How does a nanobody grip a surface where oily side chains lie among charges and exposed backbone? Covering nonpolar atoms releases water, but burying a polar group without a partner costs energy. That is the problem posed by this site on the hemin import ATP-binding protein HmuV from Puniceicoccales.

Target sequence: MLCADKVSFSYGRRTVVDNVSLAVEPGKVIAILGPNGAGKTSLFRLLSGGEEPEEGTVTLDGKPLKSFAAEALARRRSVLPQTSQLGFNFTVREVVEMGRLPHARVDKSVDEEAVVEQAMAQADIGNFAERHFLSLSGGERQRVHLARCLAQVWPGDSTPAESRYLLLDEPTNNLDISHQHTCLREARLLATKGVGVACILHDFNLALAYADTCVVLFDGMVRASGTVATALTAEVISDVFGVEATMIEHEGQRVLVTLARPD

Starting nanobody: QVQLQESGGGLVQPGGSLRLSCAASGRLFIIVAYSWFRQAPGKEREFVATASWTGDRTFYADSVQGRFTVSRDNAKNTVYLQMNSLKPEDTAVYYCAILIFDLERGLTYYWGQGTQVTVSS

All structures and binding effects here come from computer modelling rather than measurement. Numbering is sequential along each chain, not by an antibody scheme. Replacements are always in the binder, and each trial is compared with the parent sequence, the best design so far.

Problem: Will Phe101Thr, Leu103Trp and Glu104Asn, in CDR3, let the binder engage the target more strongly?

Solution: No, far less strongly, by prediction. In the parent sequence, Phe101 touches target Pro102 and Gln152, Leu103 meets target Ala70, and Glu104 forms a salt bridge with target Arg45. Asparagine gives up that charge and tryptophan may crowd the site, but no reliable pose emerges to check.

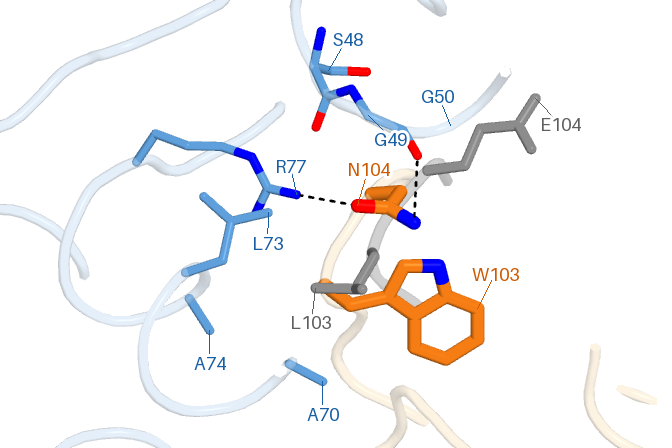
Leu103Trp and Glu104Asn near target Gly50, Ala70 and Arg77, with old side chains gray, new ones orange and target residues blue. Dashes in these pictures mark polar contacts in a single prediction; the text goes by what most predictions agree on, which may be fewer bonds.

Problem: How do Gly106Arg and Leu107Phe, in CDR3, alter the interaction?

Solution: The predicted interaction is greatly diminished. Originally, Gly106 grazes target Val79, while Leu107 rests against target Met98 and Arg148. The variant has no dependable pose, perhaps because the loop lacks room for the added bulk.

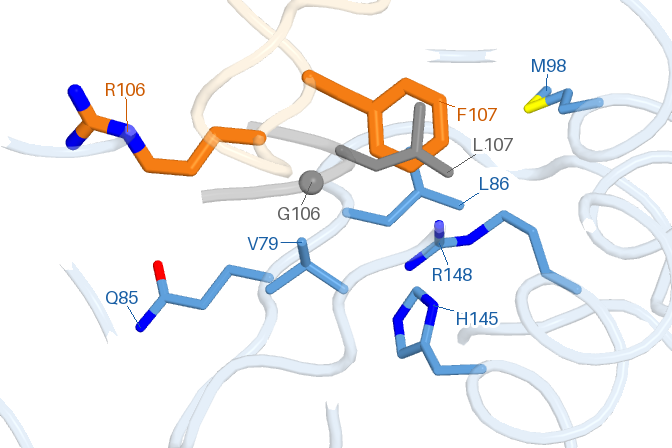
Gly106Arg and Leu107Phe near target Val79, Met98 and Arg148.

Problem: What's the likely effect of Thr54Ile in CDR2 with Tyr109Ile in CDR3?

Solution: Likely a large gain in binding, and both are carried forward. Thr54 has no steady partner, whereas Ile54 reaches target Glu94, Met98 and Leu101, plausibly covering more nonpolar surface. Ile109 keeps tyrosine's contact with target Leu86 and trades target Gly87 for Phe88. Either replacement could contribute.

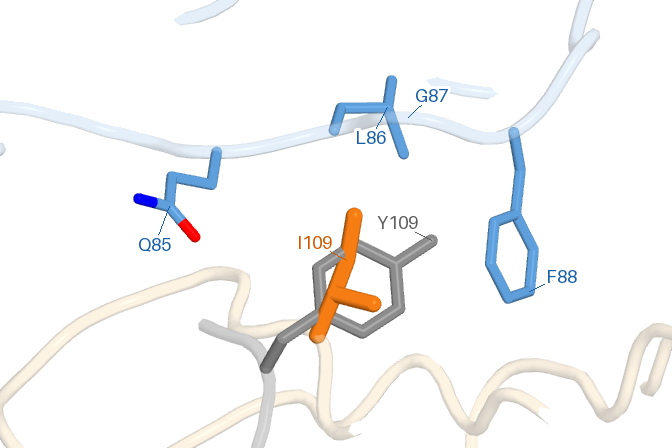
Tyr109Ile beside target Leu86, Gly87 and Phe88.

Problem: Will Trp53Ser and Ile54Tyr in CDR2, with Ile98Trp in CDR3, strengthen engagement?

Solution: No, predicted binding is much weaker. Tyr54 gains a hydrogen bond to target Glu97 but loses isoleucine's contact with target Met98, possibly a poor exchange. Position 53 has no steady partner before or after, and position 98 still only brushes target Phe88.

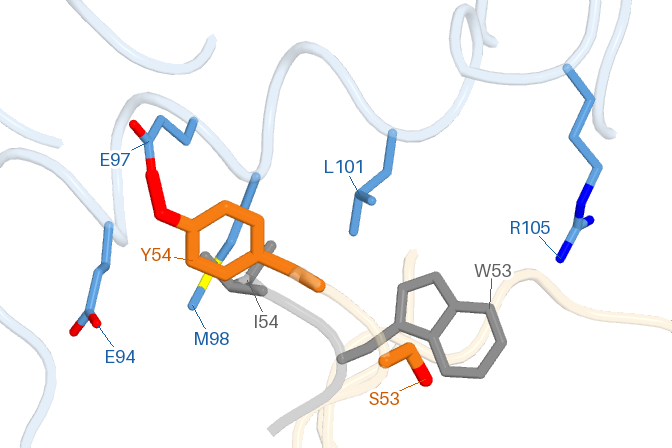
Ile54Tyr and Trp53Ser near target Glu97, Met98 and Leu101.

Problem: How do Arg57Gln and Phe59Asp in CDR2, with Leu103Asp in CDR3, change the interaction?

Solution: The modelled interaction is sharply diminished. Gln57 loses arginine's salt bridge to target Glu94, and position 59 goes from no steady contact to grazing target Asn89. Asp103 keeps the backbone hydrogen bond to target Arg77 but loses leucine's packing against target Ala70, Ala74 and Arg77. A carboxylate probably suits those alanines poorly.

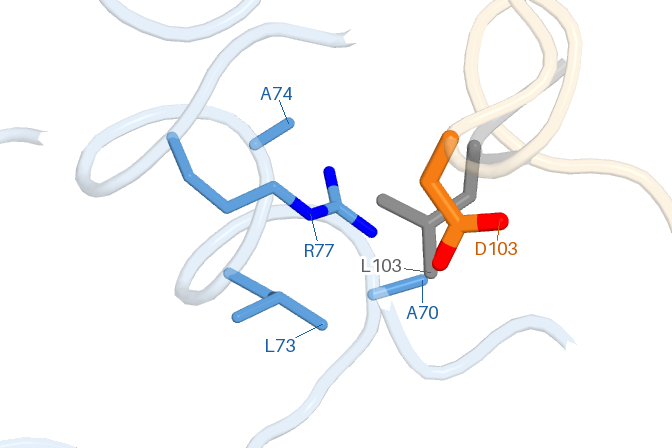
Leu103Asp beside target Ala70, Ala74 and Arg77.

Problem: What's the likely effect of Ala33Asp in CDR1 with Ile109Trp in CDR3?

Solution: Likely a large loss in binding. In the parent sequence, Ala33 nestles against target Phe88 and Phe90, and Ile109 against target Leu86 and Phe88. No trustworthy pose remains, though a charge beside those rings or excess bulk at 109 could be responsible.

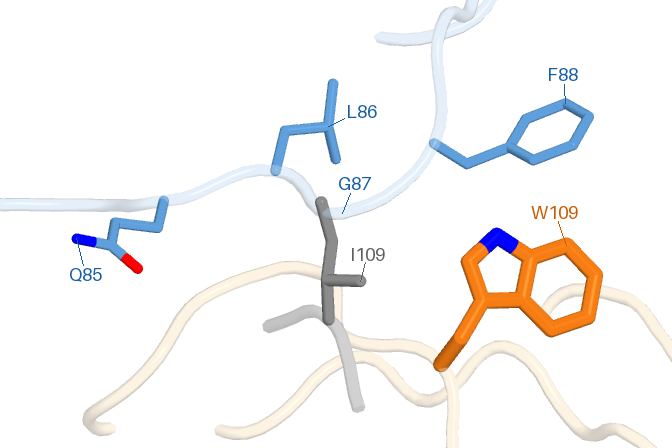
Ile109Trp near target Leu86 and Phe88.

Problem: Will Ile54Phe, Arg57Tyr and Phe59Met, in CDR2, tighten the binder's hold?

Solution: No, the expected hold is far weaker, and the pose is uncertain. Phe59 has no steady contact to lose, but tyrosine cannot reproduce Arg57's salt bridge to target Glu94. Phenylalanine, like tyrosine earlier, may fit poorly where Ile54 meets target Met98 and Leu101.

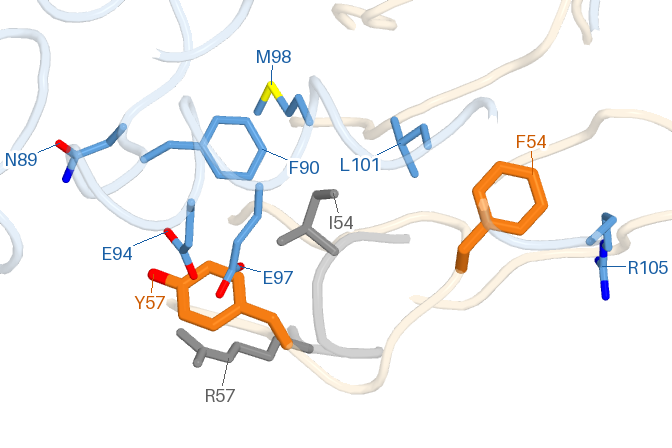
Ile54Phe and Arg57Tyr laid onto the parent sequence's pose, near target Glu94, Met98 and Leu101.

Problem: How do Ile30Leu and Ala33Arg in CDR1, with Leu103Ile in CDR3, affect the interaction?

Solution: The computed interaction is greatly diminished, with no credible pose. Two replacements merely reshape nonpolar side chains: Ile30 touches target Leu101 and Pro102, and Leu103 touches target Ala70, Ala74 and Arg77. Arg33 is the stronger suspect, bringing bulk and charge where alanine meets target Phe88 and Phe90.

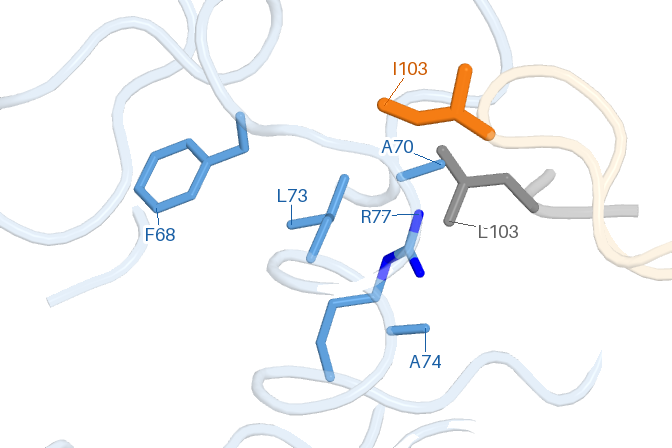
Leu103Ile near target Ala70, Ala74 and Arg77.

Problem: What's the likely effect of Phe101Leu, Leu103Val and Ile109Glu, in CDR3?

Solution: Likely a gain in binding, and all three join the parent sequence. Glu109 retains contact with target Leu86 and Phe88 and adds a hydrogen bond to the backbone of target Gly87, which may offset the cost of placing a charge there. Val103 stops packing against target Arg77 but keeps the backbone bond to it and contact with both target alanines. Binder Leu101 holds target Pro102 while releasing target Met98 and Gln152. The individual contributions cannot be separated.

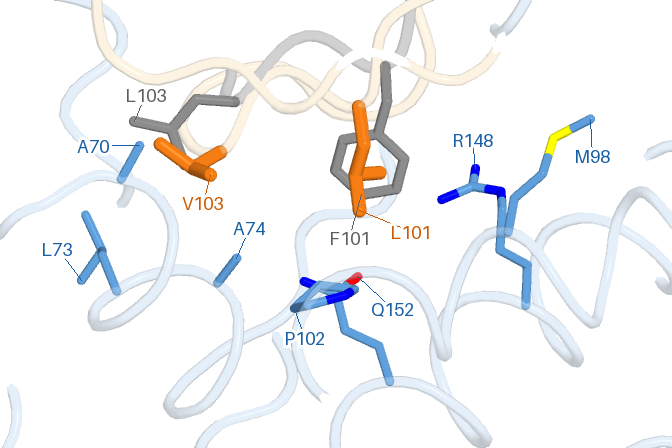
Leu103Val and Phe101Leu near target Ala70, Ala74 and Pro102.

Problem: Will Val32Phe and Ser35Tyr in CDR1, with Glu109Phe in CDR3, improve engagement?

Solution: No, predicted binding falls steeply, and the pose shifts. Phe32 adds target Pro102 to valine's partners, target Met98 and Leu101, but Tyr35 only skims target Phe88, where serine sits snugly. Phe109 exchanges the hydrogen bond to target Gly87 for a backbone bond to target Gln85. Binder Ala33 also loses target Phe88, suggesting that the new rings displace existing contacts.

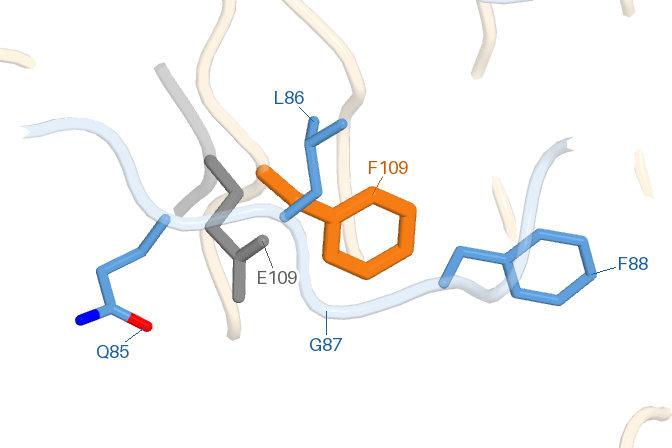
Glu109Phe beside target Gln85, Gly87 and Phe88.

Problem: How do Ile30Met in CDR1, Ser52Thr in CDR2 and Ile98Leu in CDR3 alter the interaction?

Solution: The predicted interaction is diminished. Met30 adds target Leu101 to isoleucine's partners, target Glu71 and Pro102. Thr52 presses on target Phe90, which serine only grazes, and position 98 stays marginal. Losses elsewhere may outweigh these additions: binder Ile54 leaves target Glu94 and Leu101, and binder Val103 leaves target Ala74.

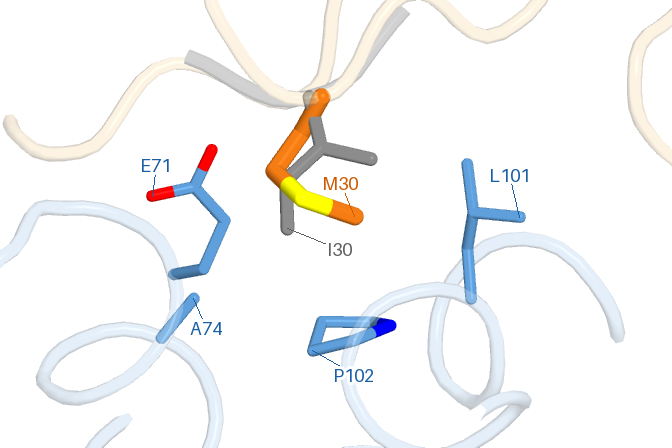
Ile30Met near target Glu71, Leu101 and Pro102.

Problem: What's the likely effect of Ile30Leu in CDR1 with Leu99Arg and Glu104Leu in CDR3?

Solution: Likely a large loss in binding, with no reliable pose. In the parent sequence, Leu99 sits among target Leu86, Phe88, Phe90 and Met98, an oily setting that probably disfavors arginine. The leucines may also disturb the fit where Ile30 meets target Glu71 and Pro102, or where Glu104 meets target Gly49 and Gly50.

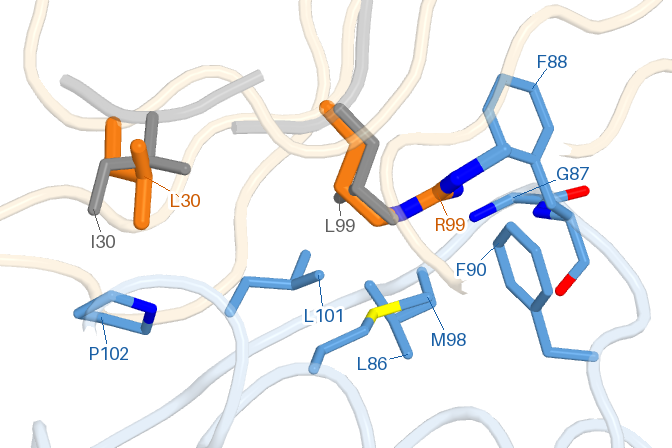
Leu99Arg and Ile30Leu near target Phe88, Phe90, Met98 and Pro102.

Problem: Will Phe29Asp in CDR1, Trp53Arg in CDR2 and Glu104Ala in CDR3 let the binder engage more strongly?

Solution: Yes, more strongly, by prediction, and all three are kept. Asp29 settles against target Ala70 and Arg53 against target Leu101, where the old rings make only glancing contact. Ala104 loses target Gly50 but retains target Gly49 and the backbone hydrogen bond to target Ser48, which needs no long side chain. Binder Val103 gains target Leu73. Closer seating may explain the improvement, though no replacement is tested alone.

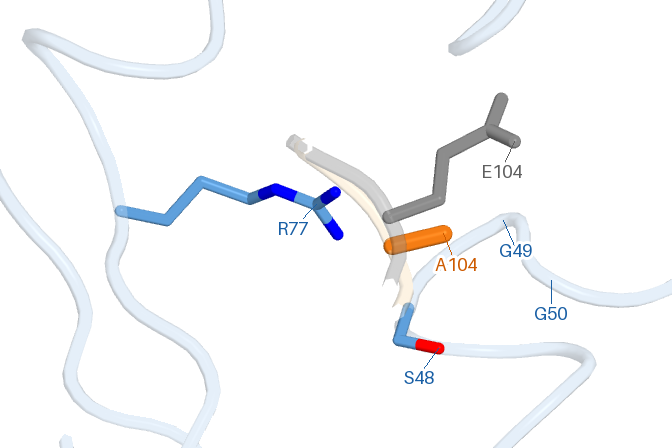
Glu104Ala beside target Ser48, Gly49 and Gly50.

Problem: How do Ala33Leu in CDR1, with Ala97Leu and Ala104Ser in CDR3, change the interaction?

Solution: The modelled interaction is greatly diminished. Leu33 still meets target Phe88 and Phe90, but Leu97 loses alanine's contact with target Phe88, as does binder Leu99. The added bulk may push that ring away. Ser104 loses the backbone bond to target Ser48 and only brushes the surrounding loop.

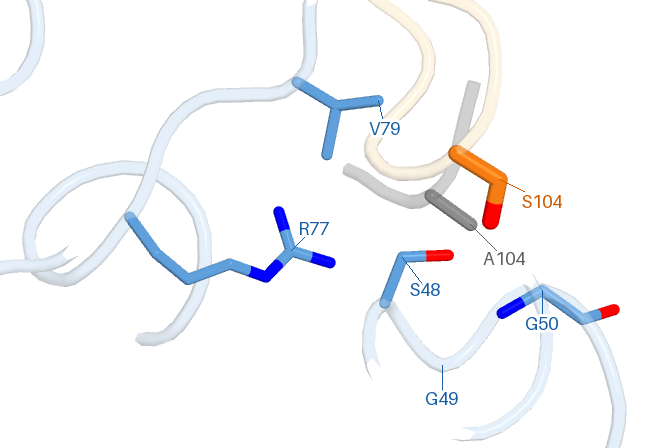
Ala104Ser near target Ser48, Gly49 and Gly50.

The best design comes from trial 13. It has a confidently modelled interface and is predicted to bind far better than the start, carrying Phe29Asp, Trp53Arg, Thr54Ile, Phe101Leu, Leu103Val, Glu104Ala and Tyr109Glu.

Final nanobody: QVQLQESGGGLVQPGGSLRLSCAASGRLDIIVAYSWFRQAPGKEREFVATASRIGDRTFYADSVQGRFTVSRDNAKNTVYLQMNSLKPEDTAVYYCAILILDVARGLTEYWGQGTQVTVSS

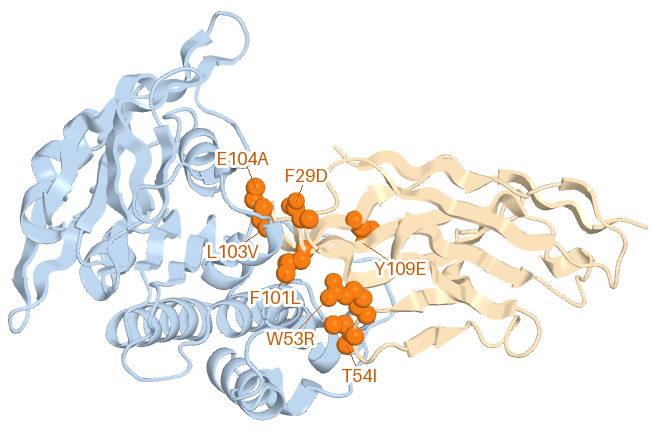
The whole final complex, with the target pale blue, the binder pale orange and side chains that differ from the start as orange spheres.

What does this target want? Because replacements come in groups, each preference is an inference. The predictions favor aliphatic side chains across the nonpolar center: binder Leu99 among target Leu86, Phe88, Phe90 and Met98, with binder Ile30, Val32, Ile54 and Leu107 around target Met98, Leu101 and Pro102. Beside target Phe88, they favor small residues at binder positions 33, 35 and 97.

At the edges, they favor binder Val103 and Ala104, whose backbones bond to target Arg77 and Ser48, and a nonaromatic residue at 109, such as the glutamate that bonds to target Gly87. They argue against charges at binder positions 33, 99 and 103, aromatic rings at 54, and extra bulk around target Phe88, since a new contact may cost several existing ones.